# Design review: a minibinder against a Bifidobacteriaceae AbrB family regulator

The target was an AbrB family transcriptional regulator from Bifidobacteriaceae.

Target sequence: MEAGGYPPGRAAYDGNPIVRAMAAGMPLPARMLRRLADDPDANVRLALARRPDLDAGLADDLSWDAEPMVRAAIAGRGDLDERVRARLSDDMDPLVLDALGLHDRATLARRLHPIRTEPKKGGLWR

Starting binder sequence: MKERYMALASRARELIEEAARRGLPNMDRVEAIAREIAEVEDEVNKRLTEEGPNMTPEEKDEVFREAAERLEALVRRLEEELAR

The predicted pose of the binder on its target:
Amino acid sequence: MEAGGYPPGRAAYDGNPIVRAMAAGMPLPARMLRRLADDPDANVRLALARRPDLDAGLADDLSWDAEPMVRAAIAGRGDLDERVRARLSDDMDPLVLDALGLHDRATLARRLHPIRTEPKKGGLWR
Amino acid sequence: MKERYMALASRARELIEEAARRGLPNMDRVEAIAREIAEVEDEVNKRLTEEGPNMTPEEKDEVFREAAERLEALVRRLEEELAR
Repeated sequence: MEAGGYPPGRAAYDGNPIVRAMAAGMPLPARMLRRLADDPDANVRLALARRPDLDAGLADDLSWDAEPMVRAAIAGRGDLDERVRARLSDDMDPLVLDALGLHDRATLARRLHPIRTEPKKGGLWR
Repeated sequence: MKERYMALASRARELIEEAARRGLPNMDRVEAIAREIAEVEDEVNKRLTEEGPNMTPEEKDEVFREAAERLEALVRRLEEELAR
């Protein structure tokens, strides 16, 4: 509901990714959360990955995300499926490894291939 | 094929860590191979993210099959470096 607010279901289709990312944190039906998991903008997918009670299927899908910050958000969840955790422990990206608490591995990863992480278009907001 | 890809990625991680622990004189070669492995992983993640919503299960399986072949070759190169 909202006091002059933009309805979350409509906000999830907005042309502006900032608005869609806001919607990703709001109450939405499962089908819209699924749509947001496929959003072309990594900031929207990141906002989805940070939801408290994210569906396990969506978490699994997002654990394969192209953006390391999205995978790291999944890796840092307390409700992470053990098979997903085991797979992410083999991720080459130091952000993911740090999110799992595998800091020695993250340090090694940074030494072996230190630069490849610049966000492309649009970048990450946070 | 997803399971095979994951097993090869795990094996690659083990070999990279072993090389680092031993302090191999050929670490530049290990670093180059690790970079190629990271590229394979990045390409898989990119394909699944950008194209995955429109892929059939068979097309996704082909992504993993192709990546597993590339990883297998890289894992063999790591094994050769550790055997030197």

All structures and binding effects described here were predicted by computation, and none was measured.

## 1. Design P53Q

P53Q, in a binder loop, was predicted to diminish binding sharply. P53 had rested against target D38, whereas the glutamine variant could not be placed reliably on the target. Proline restricts the backbone and may have held the loop in shape for that contact. The starting design remained the running best.

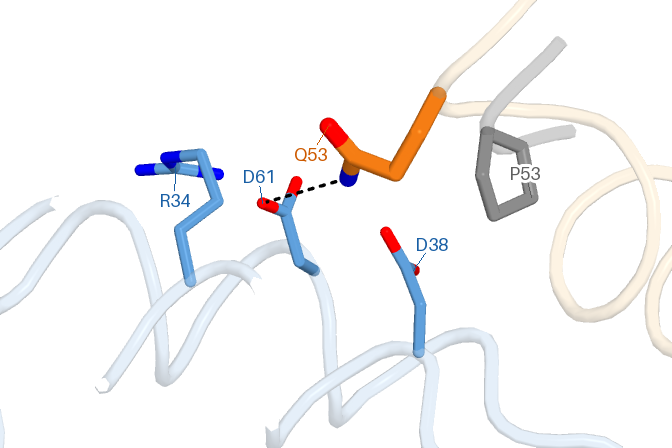
Binder mutation P53Q, with the old side chain in gray, the new one in orange, and target R34, D38 and D61 in blue. These views use one predicted model apiece and draw its polar contacts as dashes; only those that persist from model to model count as bonds in the text.

## 2. Design A38M

Predicted binding was greatly reduced by A38M in binder helix 2. The alanine had sat against target M92. Methionine gave no dependable model of the complex, leaving no new contacts to explain the loss, and it was dropped.

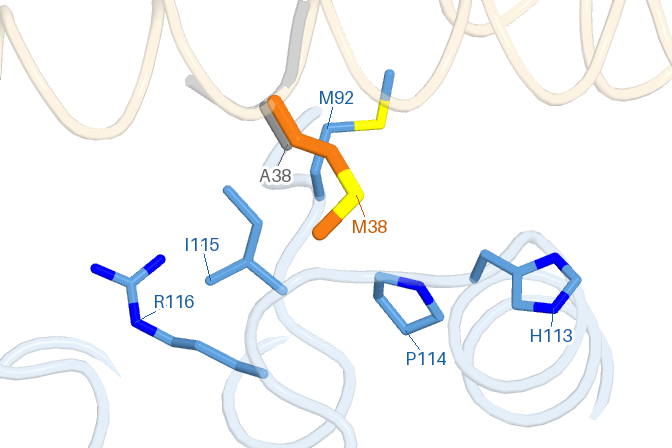
Binder mutation A38M with target M92, H113 and R116.

## 3. Design S10R

S10R, in binder helix 1, improved predicted binding. Serine had hydrogen-bonded to target D90, while arginine lay against that residue and formed a salt bridge with it. Elsewhere, binder E41 lost its backbone hydrogen bond and packing with target M92, but also its closeness to the like-charged target D91. The new charge pair, the eased repulsion or both may have contributed. This design became the running best.

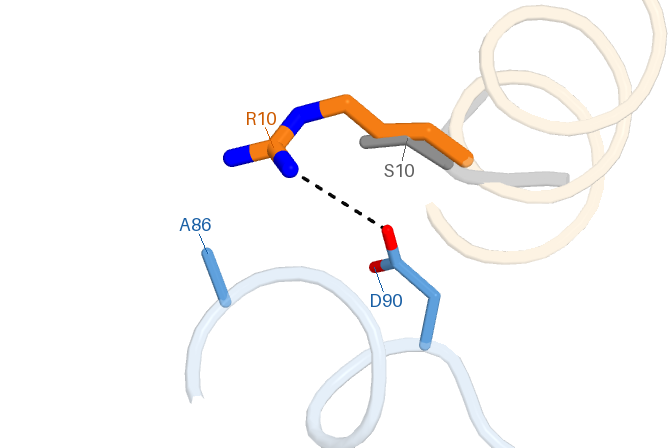
Binder mutation S10R with target A86 and D90.

## 4. Design R35L

R35L, in binder helix 2, was predicted to be very harmful. Arginine had leaned against target H113 and P114, and with leucine no reliable binding arrangement emerged. A branched, nonpolar side chain may have been a poor substitute for one with a polar end. R35 stayed.

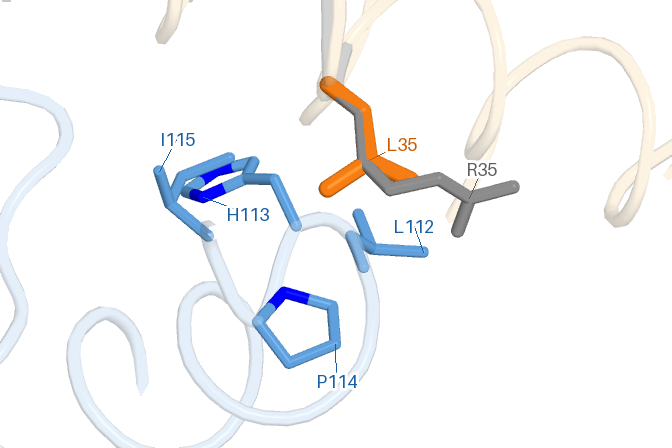
Binder mutation R35L, overlaid on the earlier design's pose, with target L112, H113, P114 and I115.

## 5. Design A34M

With A34M in binder helix 2, predicted binding fell steeply. Alanine had only grazed target M92 and H113, while methionine reached target L112. Despite that hydrophobic contact, the longer side chain may have kept the helix from settling against the target. The running best kept A34.

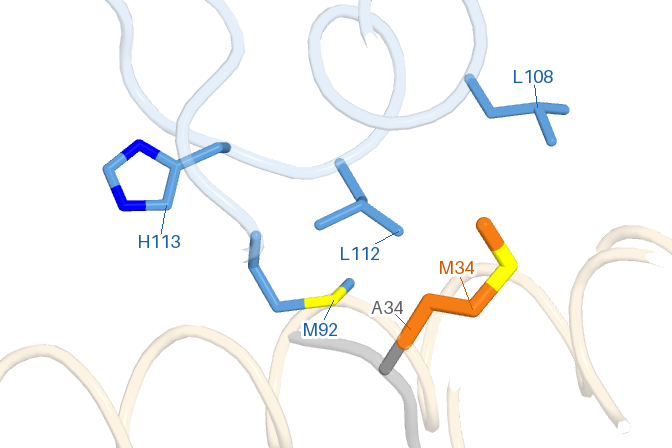
Binder mutation A34M with target M92, L108, L112 and H113.

## 6. Design A38L

A38L left predicted binding essentially unchanged. Leucine preserved alanine's contact with target M92 and also reached target H113 and R116. Binder position 38 could therefore hold a larger residue, but the added contacts brought no clear gain, and the mutation was not carried forward.

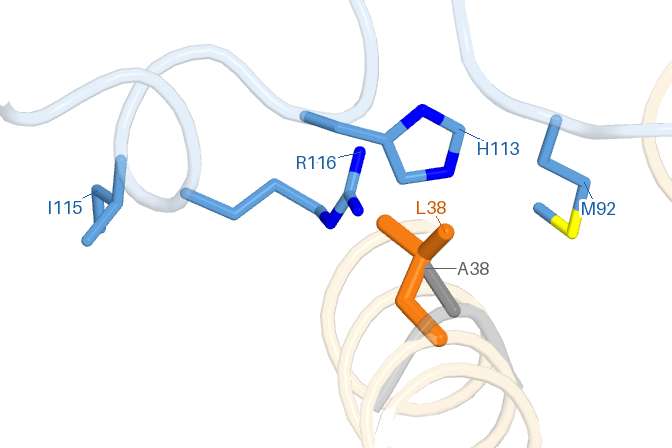
Binder mutation A38L with target M92, H113 and R116.

## 7. Design A38Y

A38Y was predicted to be harmless, with no clear benefit. Like alanine, tyrosine touched target M92, and it added a hydrogen bond to target D93. Binder E41 and K46 also gained contacts with target M92 and A66, respectively. Since both leucine and tyrosine were tolerated, size alone could not explain the result for methionine here. A38 was retained.

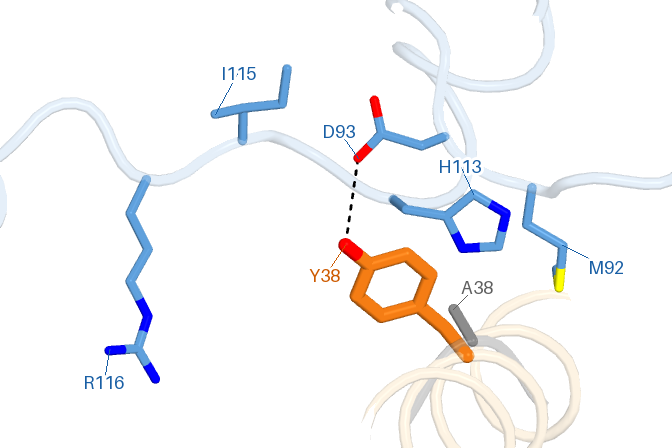
Binder mutation A38Y with target M92, D93 and H113.

## 8. Design E39Q

Predicted binding was about the same after E39Q in binder helix 2. Neither glutamate nor glutamine made a lasting contact with the target, which probably explains why removing the charge mattered little. The mutation was not kept.

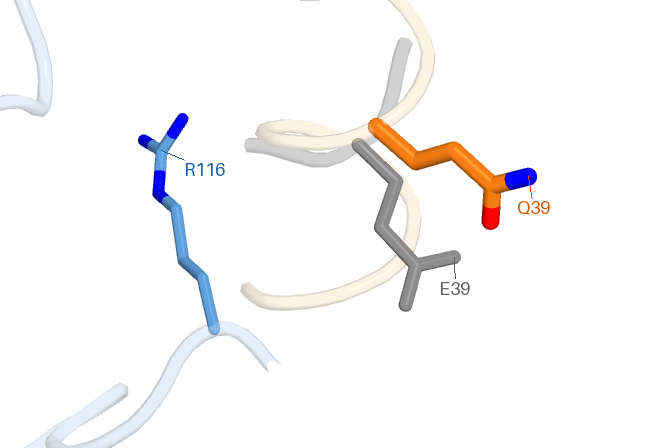
Binder mutation E39Q with target R116.

## 9. Design E39L

E39L had no appreciable effect on predicted binding. Leucine, like glutamate, found no consistent partner on the target. Acidic, neutral polar and hydrophobic residues all fared alike, suggesting that this position lay outside the working interface. The running best still carried only S10R.

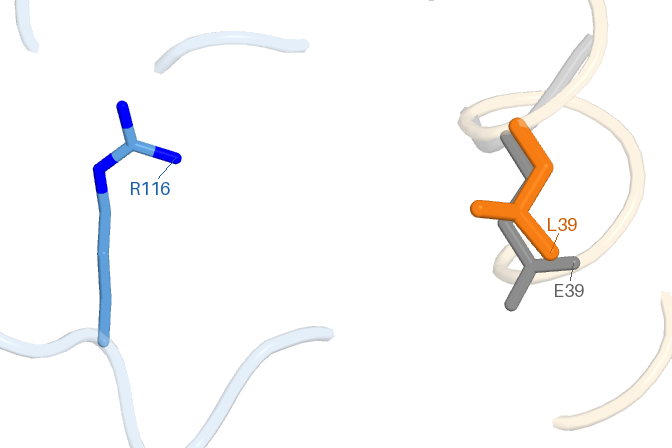
Binder mutation E39L with target R116.

## 10. Design R13H

R13H, in binder helix 1, greatly reduced predicted binding. Arginine had contacted target D90 and R105, forming a salt bridge with the former despite the like charge of the latter. The histidine variant had no trustworthy placement. Shorter and mostly uncharged, histidine probably could not replace the bridge, and R13 stayed.

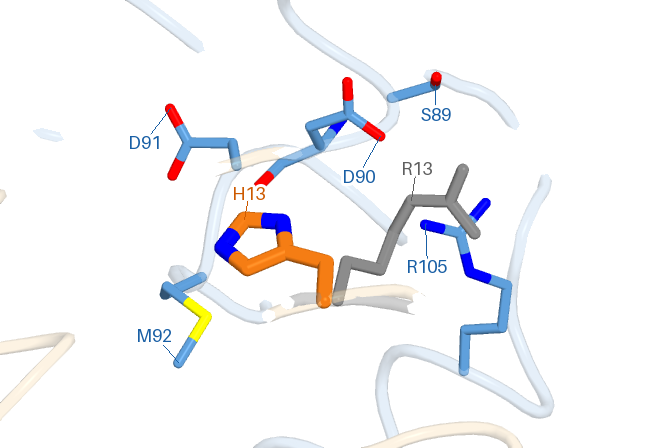
Binder mutation R13H, overlaid on the earlier design's pose, with target D90, M92 and R105.

## 11. Design E17Q

E17Q, in binder helix 1, was predicted to diminish binding severely. Glutamate had lain against target R105 in a salt bridge, and with glutamine the complex could not be modelled with confidence. The two side chains are similar in size, so the negative charge was probably what mattered. It may also have offset the repulsion between target R105 and binder R13. E17 was retained.

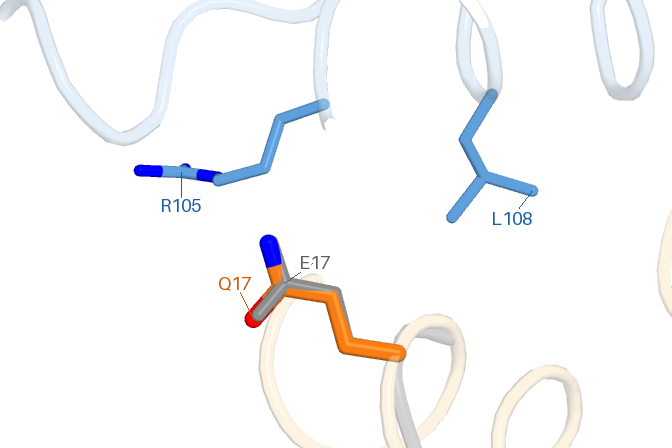
Binder mutation E17Q, overlaid on the earlier design's pose, with target R105 and L108.

## 12. Design R35Y

A large reduction in predicted binding followed R35Y. Arginine had met target H113 and P114, but the tyrosine variant found no convincing position on the target. A bulky, rigid ring may have fitted this spot poorly even with a polar hydroxyl. The mutation was discarded.

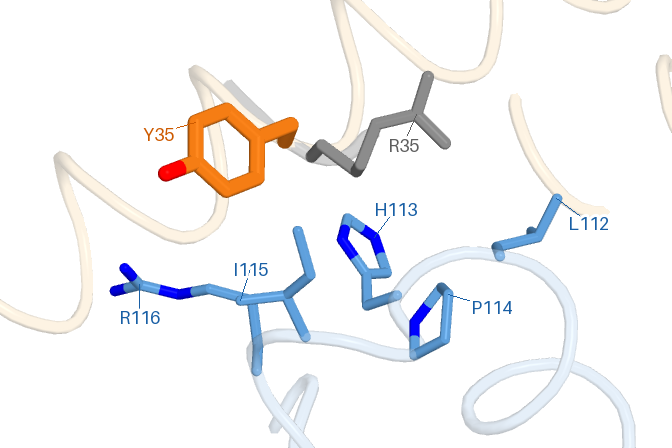
Binder mutation R35Y with target L112, H113 and P114.

## 13. Design E41Q

E41Q, in binder helix 2, was predicted to boost binding. In the running best, glutamate had only brushed target D90 and M92. Glutamine hydrogen-bonded to the backbone of both and nestled against M92, while binder N45 gained a contact with target R71.

An amide can donate hydrogen bonds as well as accept them, and it brings no negative charge toward target D90 and D91. Both properties probably helped it settle on this stretch of backbone. The design with S10R and E41Q became the running best.

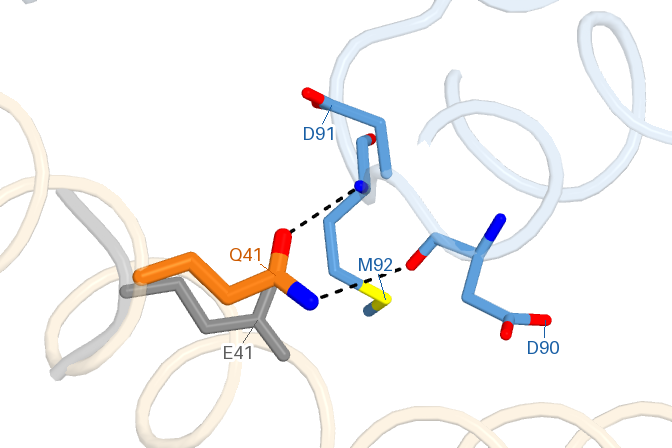
Binder mutation E41Q with target D90, D91 and M92.

## 14. Design R35H

R35H left predicted binding roughly unchanged. Arginine had rested on target H113, whereas histidine made only glancing contact with target L112 and H113. Close packing thus seemed dispensable here. Histidine's compact, polar ring may have suited the site better than leucine or tyrosine, although those were tried without E41Q. The running best kept R35.

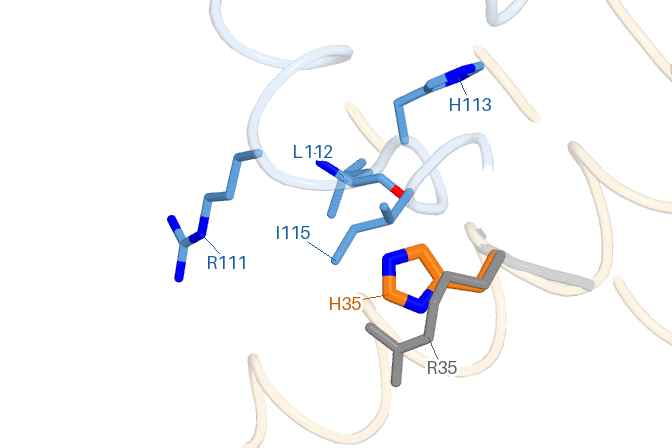
Binder mutation R35H with target R111, L112 and H113.

## 15. Design R10L

Predicted binding was reduced by R10L. Leucine still touched target D90 but lost arginine's salt bridge. A nonpolar group probably shielded that carboxylate from water without offering it a polar partner in return. R10 stayed.

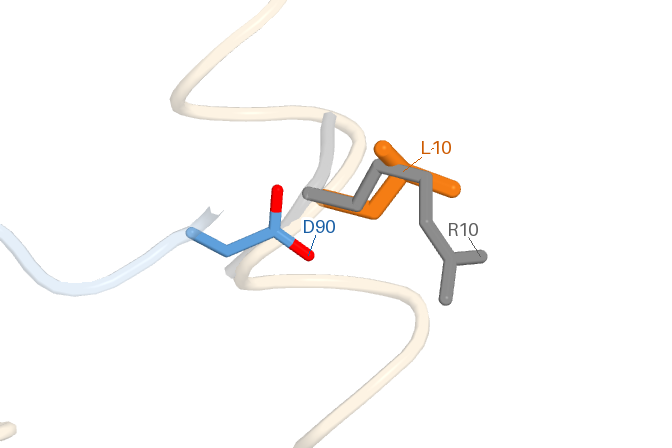
Binder mutation R10L with target D90.

## 16. Design R10S

R10S, a return to the starting residue, was predicted to be harmless. The salt bridge to target D90 gave way to a hydrogen bond. Together with the leucine result, this suggested that a polar partner mattered more than a full charge. Arginine's earlier advantage may have depended on binder E41, since replaced by glutamine. With no gain from reverting, the running best kept R10.

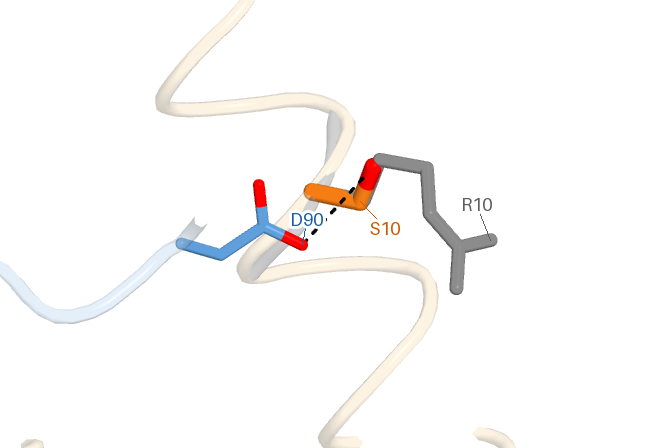
Binder mutation R10S with target D90.

## 17. Design F64Y

With F64Y in binder helix 3, predicted binding held about level. Both aromatic rings lay against target W64, and tyrosine's hydroxyl added no new interaction with the target. The mutation was not adopted.

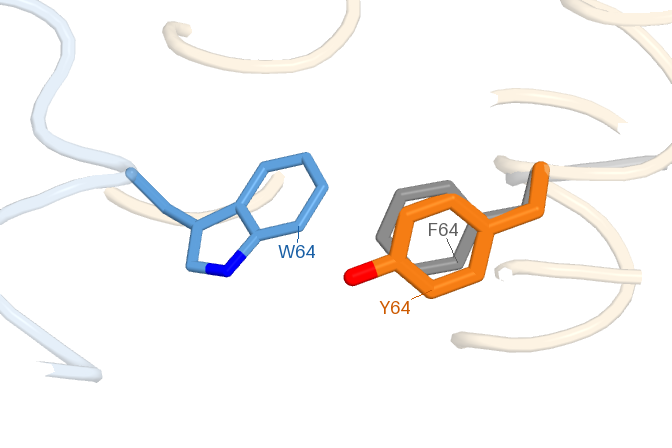
Binder mutation F64Y with target W64.

## The final design

The best design overall carried S10R and E41Q. Its predicted binding was greatly improved over the start, and its interface was modelled with confidence.

Final binder sequence: MKERYMALARRARELIEEAARRGLPNMDRVEAIAREIAEVQDEVNKRLTEEGPNMTPEEKDEVFREAAERLEALVRRLEEELAR

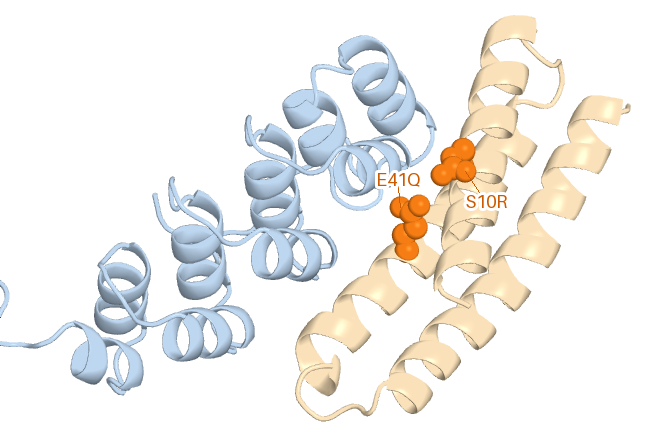
The whole final complex, with the target in pale blue, the binder in pale orange, and the side chains changed by S10R and E41Q as orange spheres.

## What this target wants from a binder

The predictions favored matched polar chemistry around target D90, D91, M92 and R105. On the binder, that meant a neutral amide at position 41 to bond with the target backbone, arginine at 13 to pair with target D90, and an acidic residue at 17 to pair with target R105. Binder position 10 did best with a polar partner for target D90, and either arginine or serine served once Q41 was present.

In the model, target W64 was surrounded by binder K2, Y5, M6, V44, N45, L48 and F64, while target M92 met binder I16, I37 and A38. Of these, only positions 64 and 38 were varied. The first accepted either phenylalanine or tyrosine, and alanine sufficed at the second. The predictions also favored keeping binder P53, a small residue at 34, and arginine or histidine at 35, while position 39 was indifferent to the changes tried.

The binder residues to avoid, by these predictions, were leucine at 10, histidine at 13, glutamine at 17 or 53, methionine at 34 or 38, leucine or tyrosine at 35, and glutamate at 41. Enlarging the alanines of helix 2 made new contacts without improving predicted binding, and both gains came from changing charge and hydrogen bonding near target D90.